# Antibody Fv variants against a bacterial SnoaL-like protein

A loop proline, lying between a short run of small helical residues and an aspartate, was the most distinctive feature of this site on a bacterial SnoaL-like domain-containing protein. None of these antibodies was made or assayed, and both the structures and the binding effects were computed.

Target sequence: MHIDAAAFSADWVRAWNEHDVDAVLEHFDDEVVFTSPVALKVAPQTGGVVRGKAALREYWTAALAGIPDLRFTVERVYQGIDTVVIAYRNQNGGLVSEVLRFNDAGLVVEGHGTYAPADTAS

Starting Fv: VH: QVQLVQSGAEVKKPGSSVKVSCKASGYTFTSHYIHWVRQAPGQGLEWMGIILPDTGLTLYNQRFKGRVTITADESTSTAYMELSSLRSEDTAVYYCARVNKKLGAFDYWGQGTLVTVSS VL: DIVMTQTPLSLSVTPGQPASISCRSSQSLDDGFWPTNLHWYLQKPGQSPQLLIYKVSNRASGVPDRFSGSGSGTDFTLKISRVEAEDVGVYYCMQGYIPPVTFGQGTKLEIK

Predicted structure:
């Protein structure tokens, strides 16, 4: 197991909180597939499925332009076999889980931004 | 305290370029987004683009079709907007504005720079 | 691009009377995931714009409480409970939700 989930998540949240898209993308494979409900709104041409590192950079750049106060606070990190889940709160207190699957080179090859449904728990 | 001071008015011929400067003081320059917005005479506001000086992250309004380049110089705490291939309809007051990360809005604006494009 | 439509485009108000400005977006600015980045600016004669209301309803520092903002989805409103002479200028709504950032056409407020 060559992915240290605690070290990865610490760098991941630091890069996001610095709004440093290129630092985040250093963890990602060129052929990554990333999905998010936010991409349906911000990058509707993707249909919510962003393919490739270049397209992911464009999507995240546009998202940061619309969220200049973006700030994540990590609550939990889950370690799987080749998978890490980072559970965090965004700048509005919303719960998000980032599901990240790694290839043998230690790069993210598949990712999913997932959001808690509106309910009394959150 | 926070100030954005822009370069002076310019008169340009069509087809030329203009580079407007925006010198920031009173805050950590690299940690805040700078937007550029213009206002043609008697008209409303039109967004041109954004930079985060710390990372060099930029995004441009596609309406300008690559005619806009936004840069930042950390050593002088100065942002720049360059508009090329000027046309008479580019005559406007050009503003820089800082985003307050907590508010998500433009809390400080430069004084504006009038650029007049005439033949 | 998200089109922001303000109504009215101008209004003339007797001092002490209320005023109301509507801003409508061509698509919802709410998606349940991001803050509603709908802001209001006042541009007084001969000045740069200044922030008045941020994120729909929050007054910027130093803005009197006679100014209030409200709305959701596609419909937003700026209200001035009692107009004063210093309120003269052009009011702009702005969405920062989806690039390109877009502004309403502006509403010119005058004192009669």
């Amino acid at each position: 197991m060559h992915i240290d989930a605690a070290a990865f998540s610490a760098d991941w949240v630091r890069a996001w909180n610095e709004h440093d898209v290129d630092a985040v993308l250093e963890h990602f494979d060129d052929e990554v597939v990333f999905t998010s409900p936010v991409a349906l709104k911000v990058a509707p041409q993707t249909g919510g499925v962003v393919r490739g590192k270049a397209a992911l950079r464009e999507y995240w750049t546009a998202a940061l332009a619309g969220i200049p106060d973006l700030r994540f606070t990590v609550e939990r990190v889950y370690q799987g076999i080749d998978t890490v889940v980072i559970a965090y709160r965004n700048q509005n207190g919303g719960l998000v889980s980032e599901v990240l699957r790694f290839n043998d080179a230690g790069l993210v090859v598949e990712g999913h931004g997932t959001y808690a449904p509106a309910d009394t728990a959150s | 305290q926070v100030q954005l001071v822009q370069s002076g008015a310019e008169v340009k011929k069509p087809g030329s370029s203009v580079k407007v400067s925006c010198k920031a003081s009173g805050y950590t320059f690299t940690s805040h987004y700078i937007h550029w917005v213009r206002q043609a005479p008697g008209q409303g506001l039109e967004w041109m683009g954004i930079i985060l000086p710390d990372t060099g992250l930029t995004l441009y309004n596609q309406r300008f079709k690559g005619r806009v380049t936004i840069t930042a110089d950390e050593s002088t705490s100065t942002a720049y907007m360059e508009l090329s291939s000027l046309r008479s309809e580019d005559t406007a007051v050009y503003y820089c504005a800082r985003v307050n990360k907590k508010l998500g809005a433009f809390d400080y604006w430069g004084q504006g720079t009038l650029v007049t494009v005439s033949s | 691009d998200i089109v922001m439509t303000q109504t009215p485009l101008s209004l003339s108000v007797t001092p002490g009377q209320p005023a109301s400005i509507s801003c409508r977006s061509s698509q919802s600015l709410d998606d349940g995931f991001w803050p509603t980045n709908l802001h209001w600016y006042l541009q007084k004669p001969g000045q740069s714009p200044q922030l008045l209301i941020y994120k729909v309803s929050n007054r910027a520092s130093g803005v009197p409480d006679r100014f209030s903002g409200s709305g959701s989805g596609t419909d937003f409103t700026l209200k001035i409970s009692r107009v004063e002479a210093e309120d003269v200028g052009v009011y702009y709504c702005m969405q920062g939700y989806i690039p390109p950032v877009t502004f309403g056409q502006g509403t010119k407020l005058e004192i009669k």

Numbering is sequential along each chain and follows no antibody scheme. Binder residues carry the prefix VH or VL, and residues without a prefix belong to the target.

In the starting model, that proline, P68, lay against VH Y33, VH V99 and VH K101. CDR-H2 reached D20, T61 and A65, while CDR-L1 covered P37, V38, I67 and Y115. Each mutant was built on and compared with the baseline, meaning the best design up to that point.

1. VL N37F was predicted to impair binding severely. The CDR-L1 asparagine had made a hydrogen bond to the backbone of G66. Phenylalanine cannot supply that bond and needs more room, either of which could explain the loss. The mutant could not be placed reliably on the target, so its contacts remained unknown.

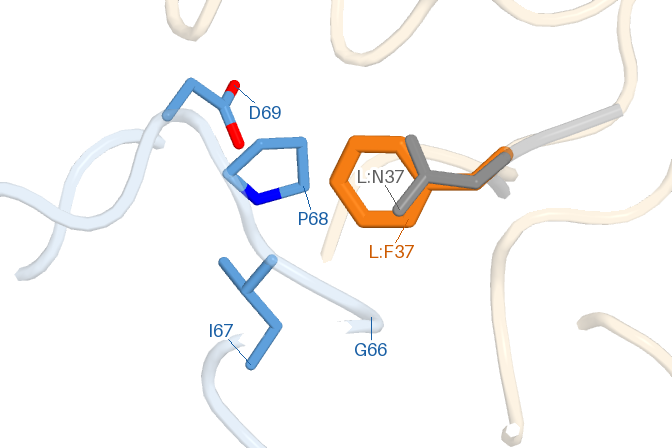
VL N37F laid onto the earlier design's pose near G66, I67, P68 and D69, with the old side chain gray, the new one orange and target residues blue. In every panel, a dashed line is a polar contact in that particular model; the description keeps to bonds found in a majority of the models.

2. VH D54K brought a large predicted improvement in binding and became the baseline. Both side chains at this CDR-H2 position only grazed E18, but replacing a negative charge with a positive one near a glutamate plausibly relieved repulsion. Elsewhere, VH L52 settled against H19, VH L59 against T61 and VH K101 against D69, while VL K55 lost its salt bridge to D69. The benefit may have owed as much to this wider adjustment as to the local charge.

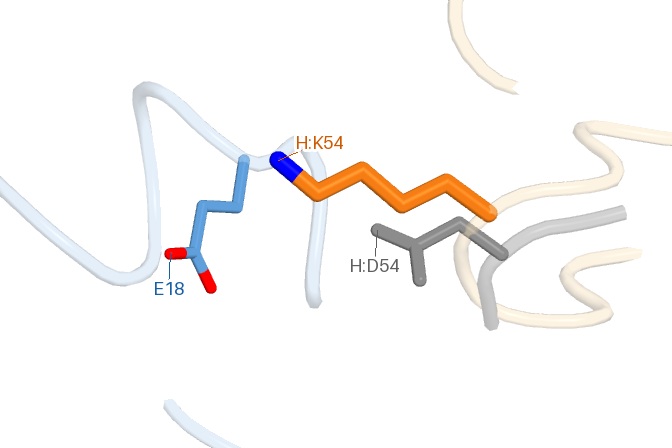
VH D54K beside target residue E18.

3. With VH Y33D, predicted binding was greatly impaired. The CDR-H1 tyrosine had spanned two target loops, hydrogen bonding to H19 and resting on P68. No dependable model of the complex emerged with aspartate, which was probably too short and too polar to do either job well.

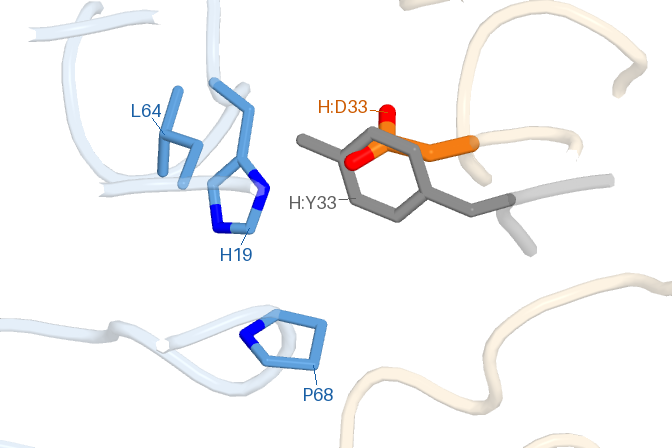
VH Y33D with target residues H19, L64 and P68.

4. VH Y33F was also expected to impair binding sharply. Phenylalanine retained the ring that had met P68 and lacked only the hydroxyl, yet the Fv's placement again became uncertain. This suggested that the hydrogen bond to H19 mattered and that an aromatic ring alone was insufficient.

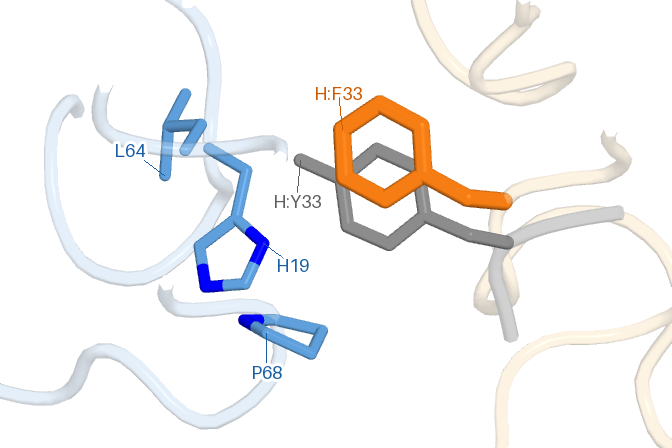
VH Y33F with target residues H19, L64 and P68.

5. VH L59R strongly impaired modelled binding. Leucine in CDR-H2 had lain against T61, whereas arginine formed a salt bridge with E58 and touched A62. VH K101 also came away from P68 and D69, and VL K55 regained its salt bridge to D69. The new charge pairs apparently did not repay the lost packing, as often happens when water competes for exposed charges.

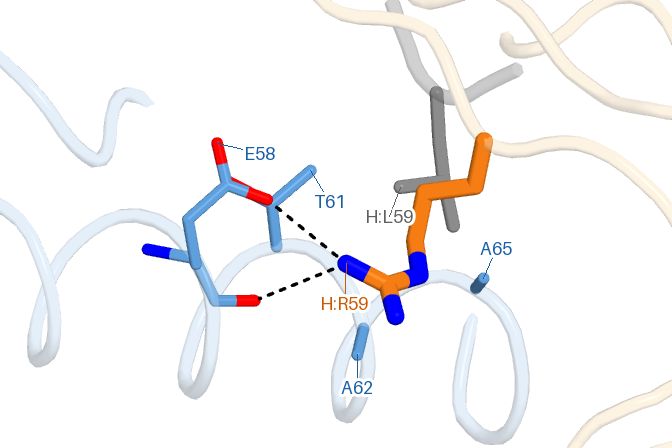
VH L59R alongside target residues E58, T61, A62 and A65.

6. VL F33M left predicted binding about the same and was not carried forward. In the baseline, this CDR-L1 phenylalanine contacted P37, V38 and Y115. Methionine kept those contacts and also reached K41, suggesting that this largely nonpolar patch accepted a flexible hydrophobic chain about as readily as a ring.

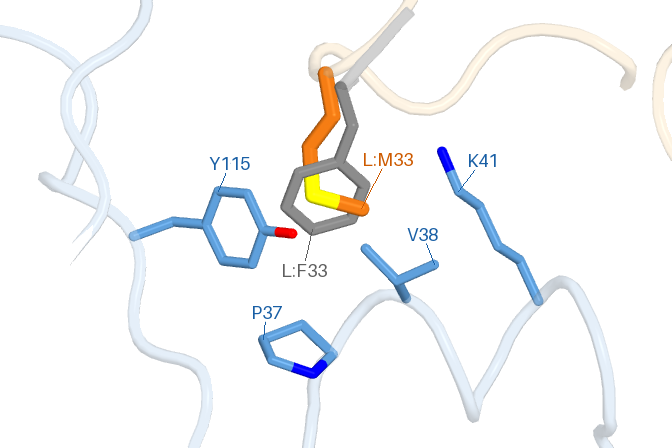
VL F33M among target residues P37, V38, K41 and Y115.

7. For VL P35L, the prediction was a large impairment of binding. The CDR-L1 proline had only brushed N92, and leucine pressed against it more fully. VH Y33 gained packing with H19, VL D30 gained a backbone hydrogen bond to K41, and the VL K55 salt bridge returned. However, VH L59 left T61, and VH K101 left P68 and D69. Proline's rigid backbone may have held the loop in a shape that helped seat both chains.

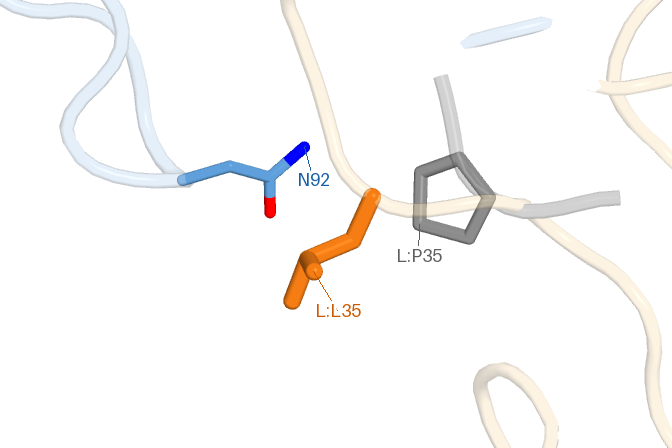
VL P35L next to target residue N92.

8. VL P99N was predicted to impair binding by a wide margin. The CDR-L3 proline had sat on A62, while asparagine found no lasting partner on the target. Once more, VH K101 lost P68 and D69 as VL K55 paired with D69. A polar amide probably suited the alanine's methyl group poorly, and it may also have loosened the loop.

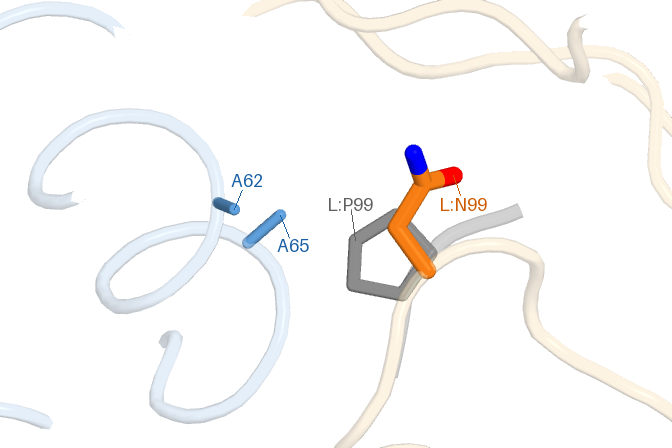
VL P99N near target residues A62 and A65.

9. VL P35Y impaired computed binding, though less severely than leucine had. Tyrosine replaced proline's faint touch on N92 with a hydrogen bond to that residue and packing against both N92 and D69. These added contacts did not explain the result. Both substitutions tried here were consistent with proline serving mainly to shape the loop.

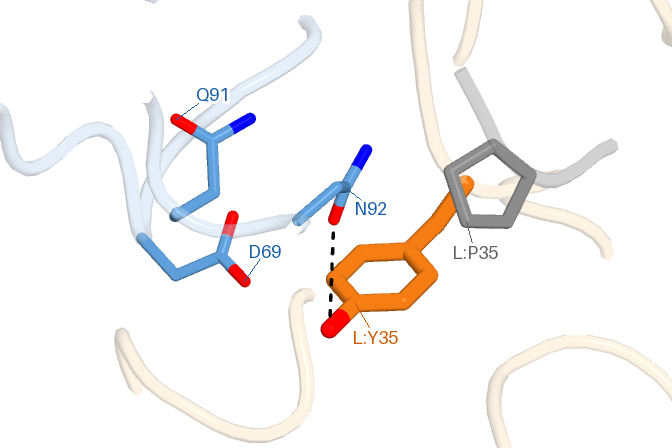
VL P35Y with target residues D69, Q91 and N92.

10. VL Y97R was predicted to improve binding, making VH D54K + VL Y97R the baseline. The CDR-L3 tyrosine had made only glancing contact with K41 and G66. Arginine lay against I67, and VL D30 gained a backbone hydrogen bond to K41. No salt bridge appeared, so the advantage may have come from a long, flexible side chain reaching a surface that the ring had missed.

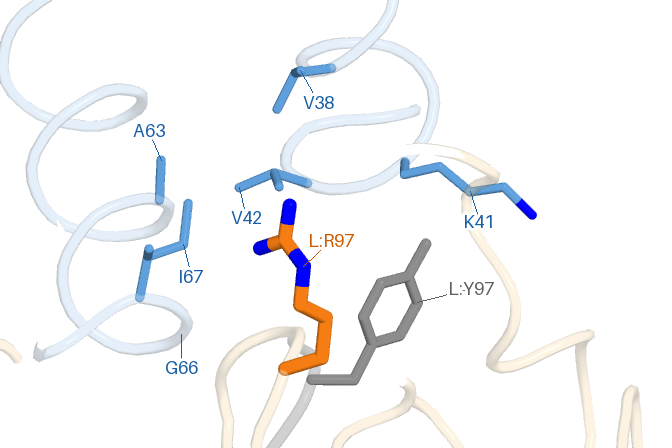
VL Y97R amid target residues V38, K41, V42, A63, G66 and I67.

11. VH Y33V heavily impaired predicted binding. Valine had neither the hydroxyl that bonded to H19 nor the broad ring that covered P68, and the mutant yielded no trustworthy binding geometry. A small hydrophobic side chain therefore seemed unable to stand in for tyrosine.

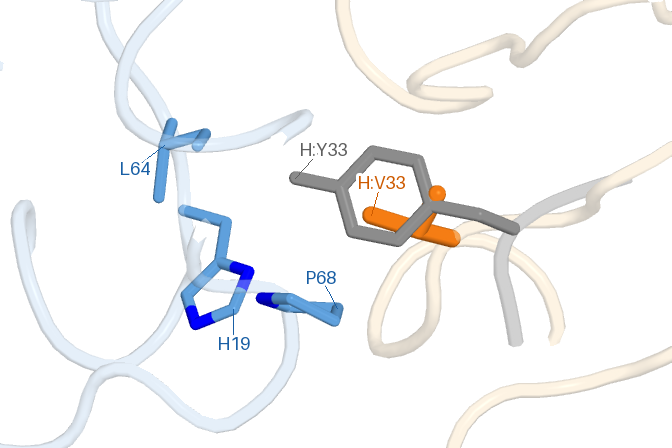
VH Y33V with target residues H19, L64 and P68.

12. VH Y33D, now on the baseline containing VL Y97R, was again predicted to impair binding greatly. Aspartate kept neither of tyrosine's interactions with H19 and P68 and formed no stable replacement. VH L52 also lost H19, VH K54 lost E18 and VL F33 lost P37, although VL W34 picked up N90. Losses in both chains suggested that the tyrosine helped position the whole Fv.

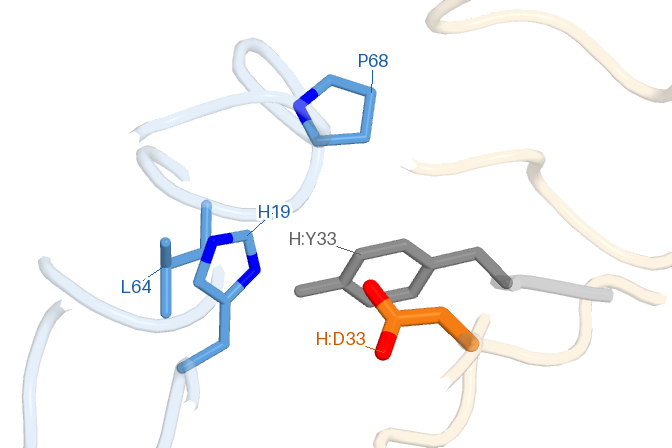
VH Y33D in mutant 12, with target residues H19, L64 and P68.

13. Binding was predicted to improve with VH K101S, which joined the baseline. Serine in CDR-H3 contacted P68 and D69 just as lysine had, so the contacts offered no clear explanation. A short side chain may have fitted against this loop with less crowding, or given up less freedom of movement on binding.

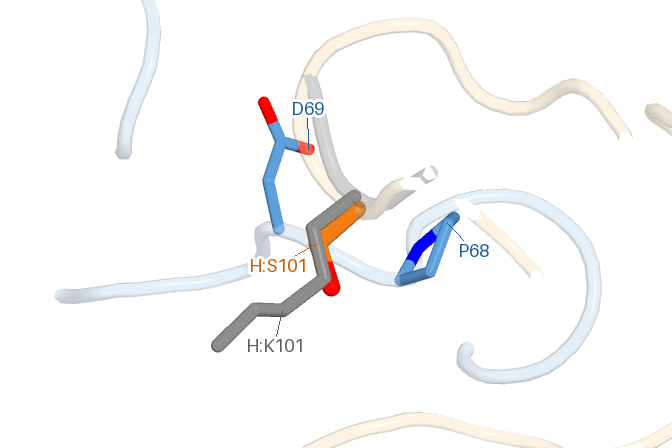
VH K101S beside target residues P68 and D69.

14. VL I98T was expected to impair binding, and the baseline kept isoleucine. That CDR-L3 residue had lightly touched K41 and V42, whereas threonine hydrogen bonded to the backbone of K41. The bond may not have covered the cost of stripping water from a hydroxyl and losing nonpolar bulk.

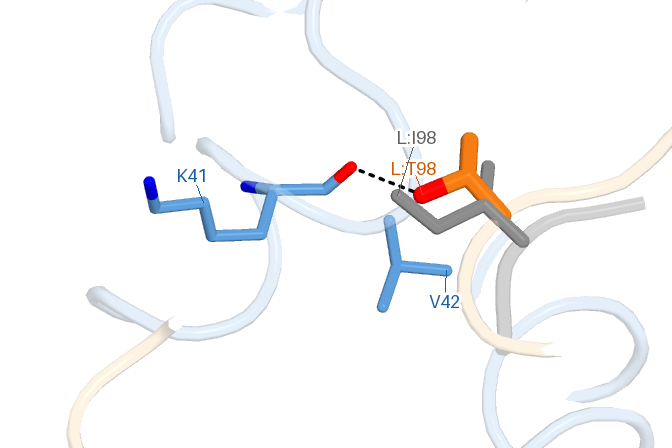
VL I98T near target residues K41 and V42.

The best design overall was VH D54K + VH K101S + VL Y97R. It was predicted to bind far better than the starting Fv, and its interface was modelled with confidence.

Final Fv: VH: QVQLVQSGAEVKKPGSSVKVSCKASGYTFTSHYIHWVRQAPGQGLEWMGIILPKTGLTLYNQRFKGRVTITADESTSTAYMELSSLRSEDTAVYYCARVNSKLGAFDYWGQGTLVTVSS VL: DIVMTQTPLSLSVTPGQPASISCRSSQSLDDGFWPTNLHWYLQKPGQSPQLLIYKVSNRASGVPDRFSGSGSGTDFTLKISRVEAEDVGVYYCMQGRIPPVTFGQGTKLEIK

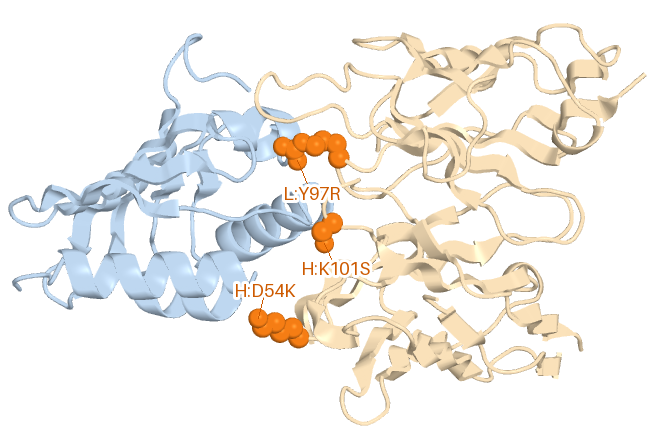
The whole final complex, with the target pale blue, the binder pale orange and the side chains of VH D54K + VH K101S + VL Y97R as orange spheres.

Against this target, the predictions favored an interface built around H19 and the stretch from G66 to D69. They called for tyrosine at VH 33, with its hydroxyl on H19 and its ring on P68, and preferred asparagine to phenylalanine at VL 37, beside the G66 backbone. They also favored lysine over aspartate at VH 54 near E18, arginine over tyrosine at VL 97 beside I67, and serine over lysine at VH 101. In the final model, VH K102 supplied the salt bridge to D69.

Around that core, the predictions favored nonpolar side chains: VH L59 and VL P99 on the helix bearing T61 and A62, isoleucine at VL 98, and either phenylalanine or methionine at VL 33 over P37 and Y115. They argued against replacing VH Y33, VL P35 or VL P99, and against trading nonpolar contact for an isolated hydrogen bond or salt bridge. They also disfavored pulling VH 101 away from P68 and D69, a shift that repeatedly accompanied a large loss of predicted binding.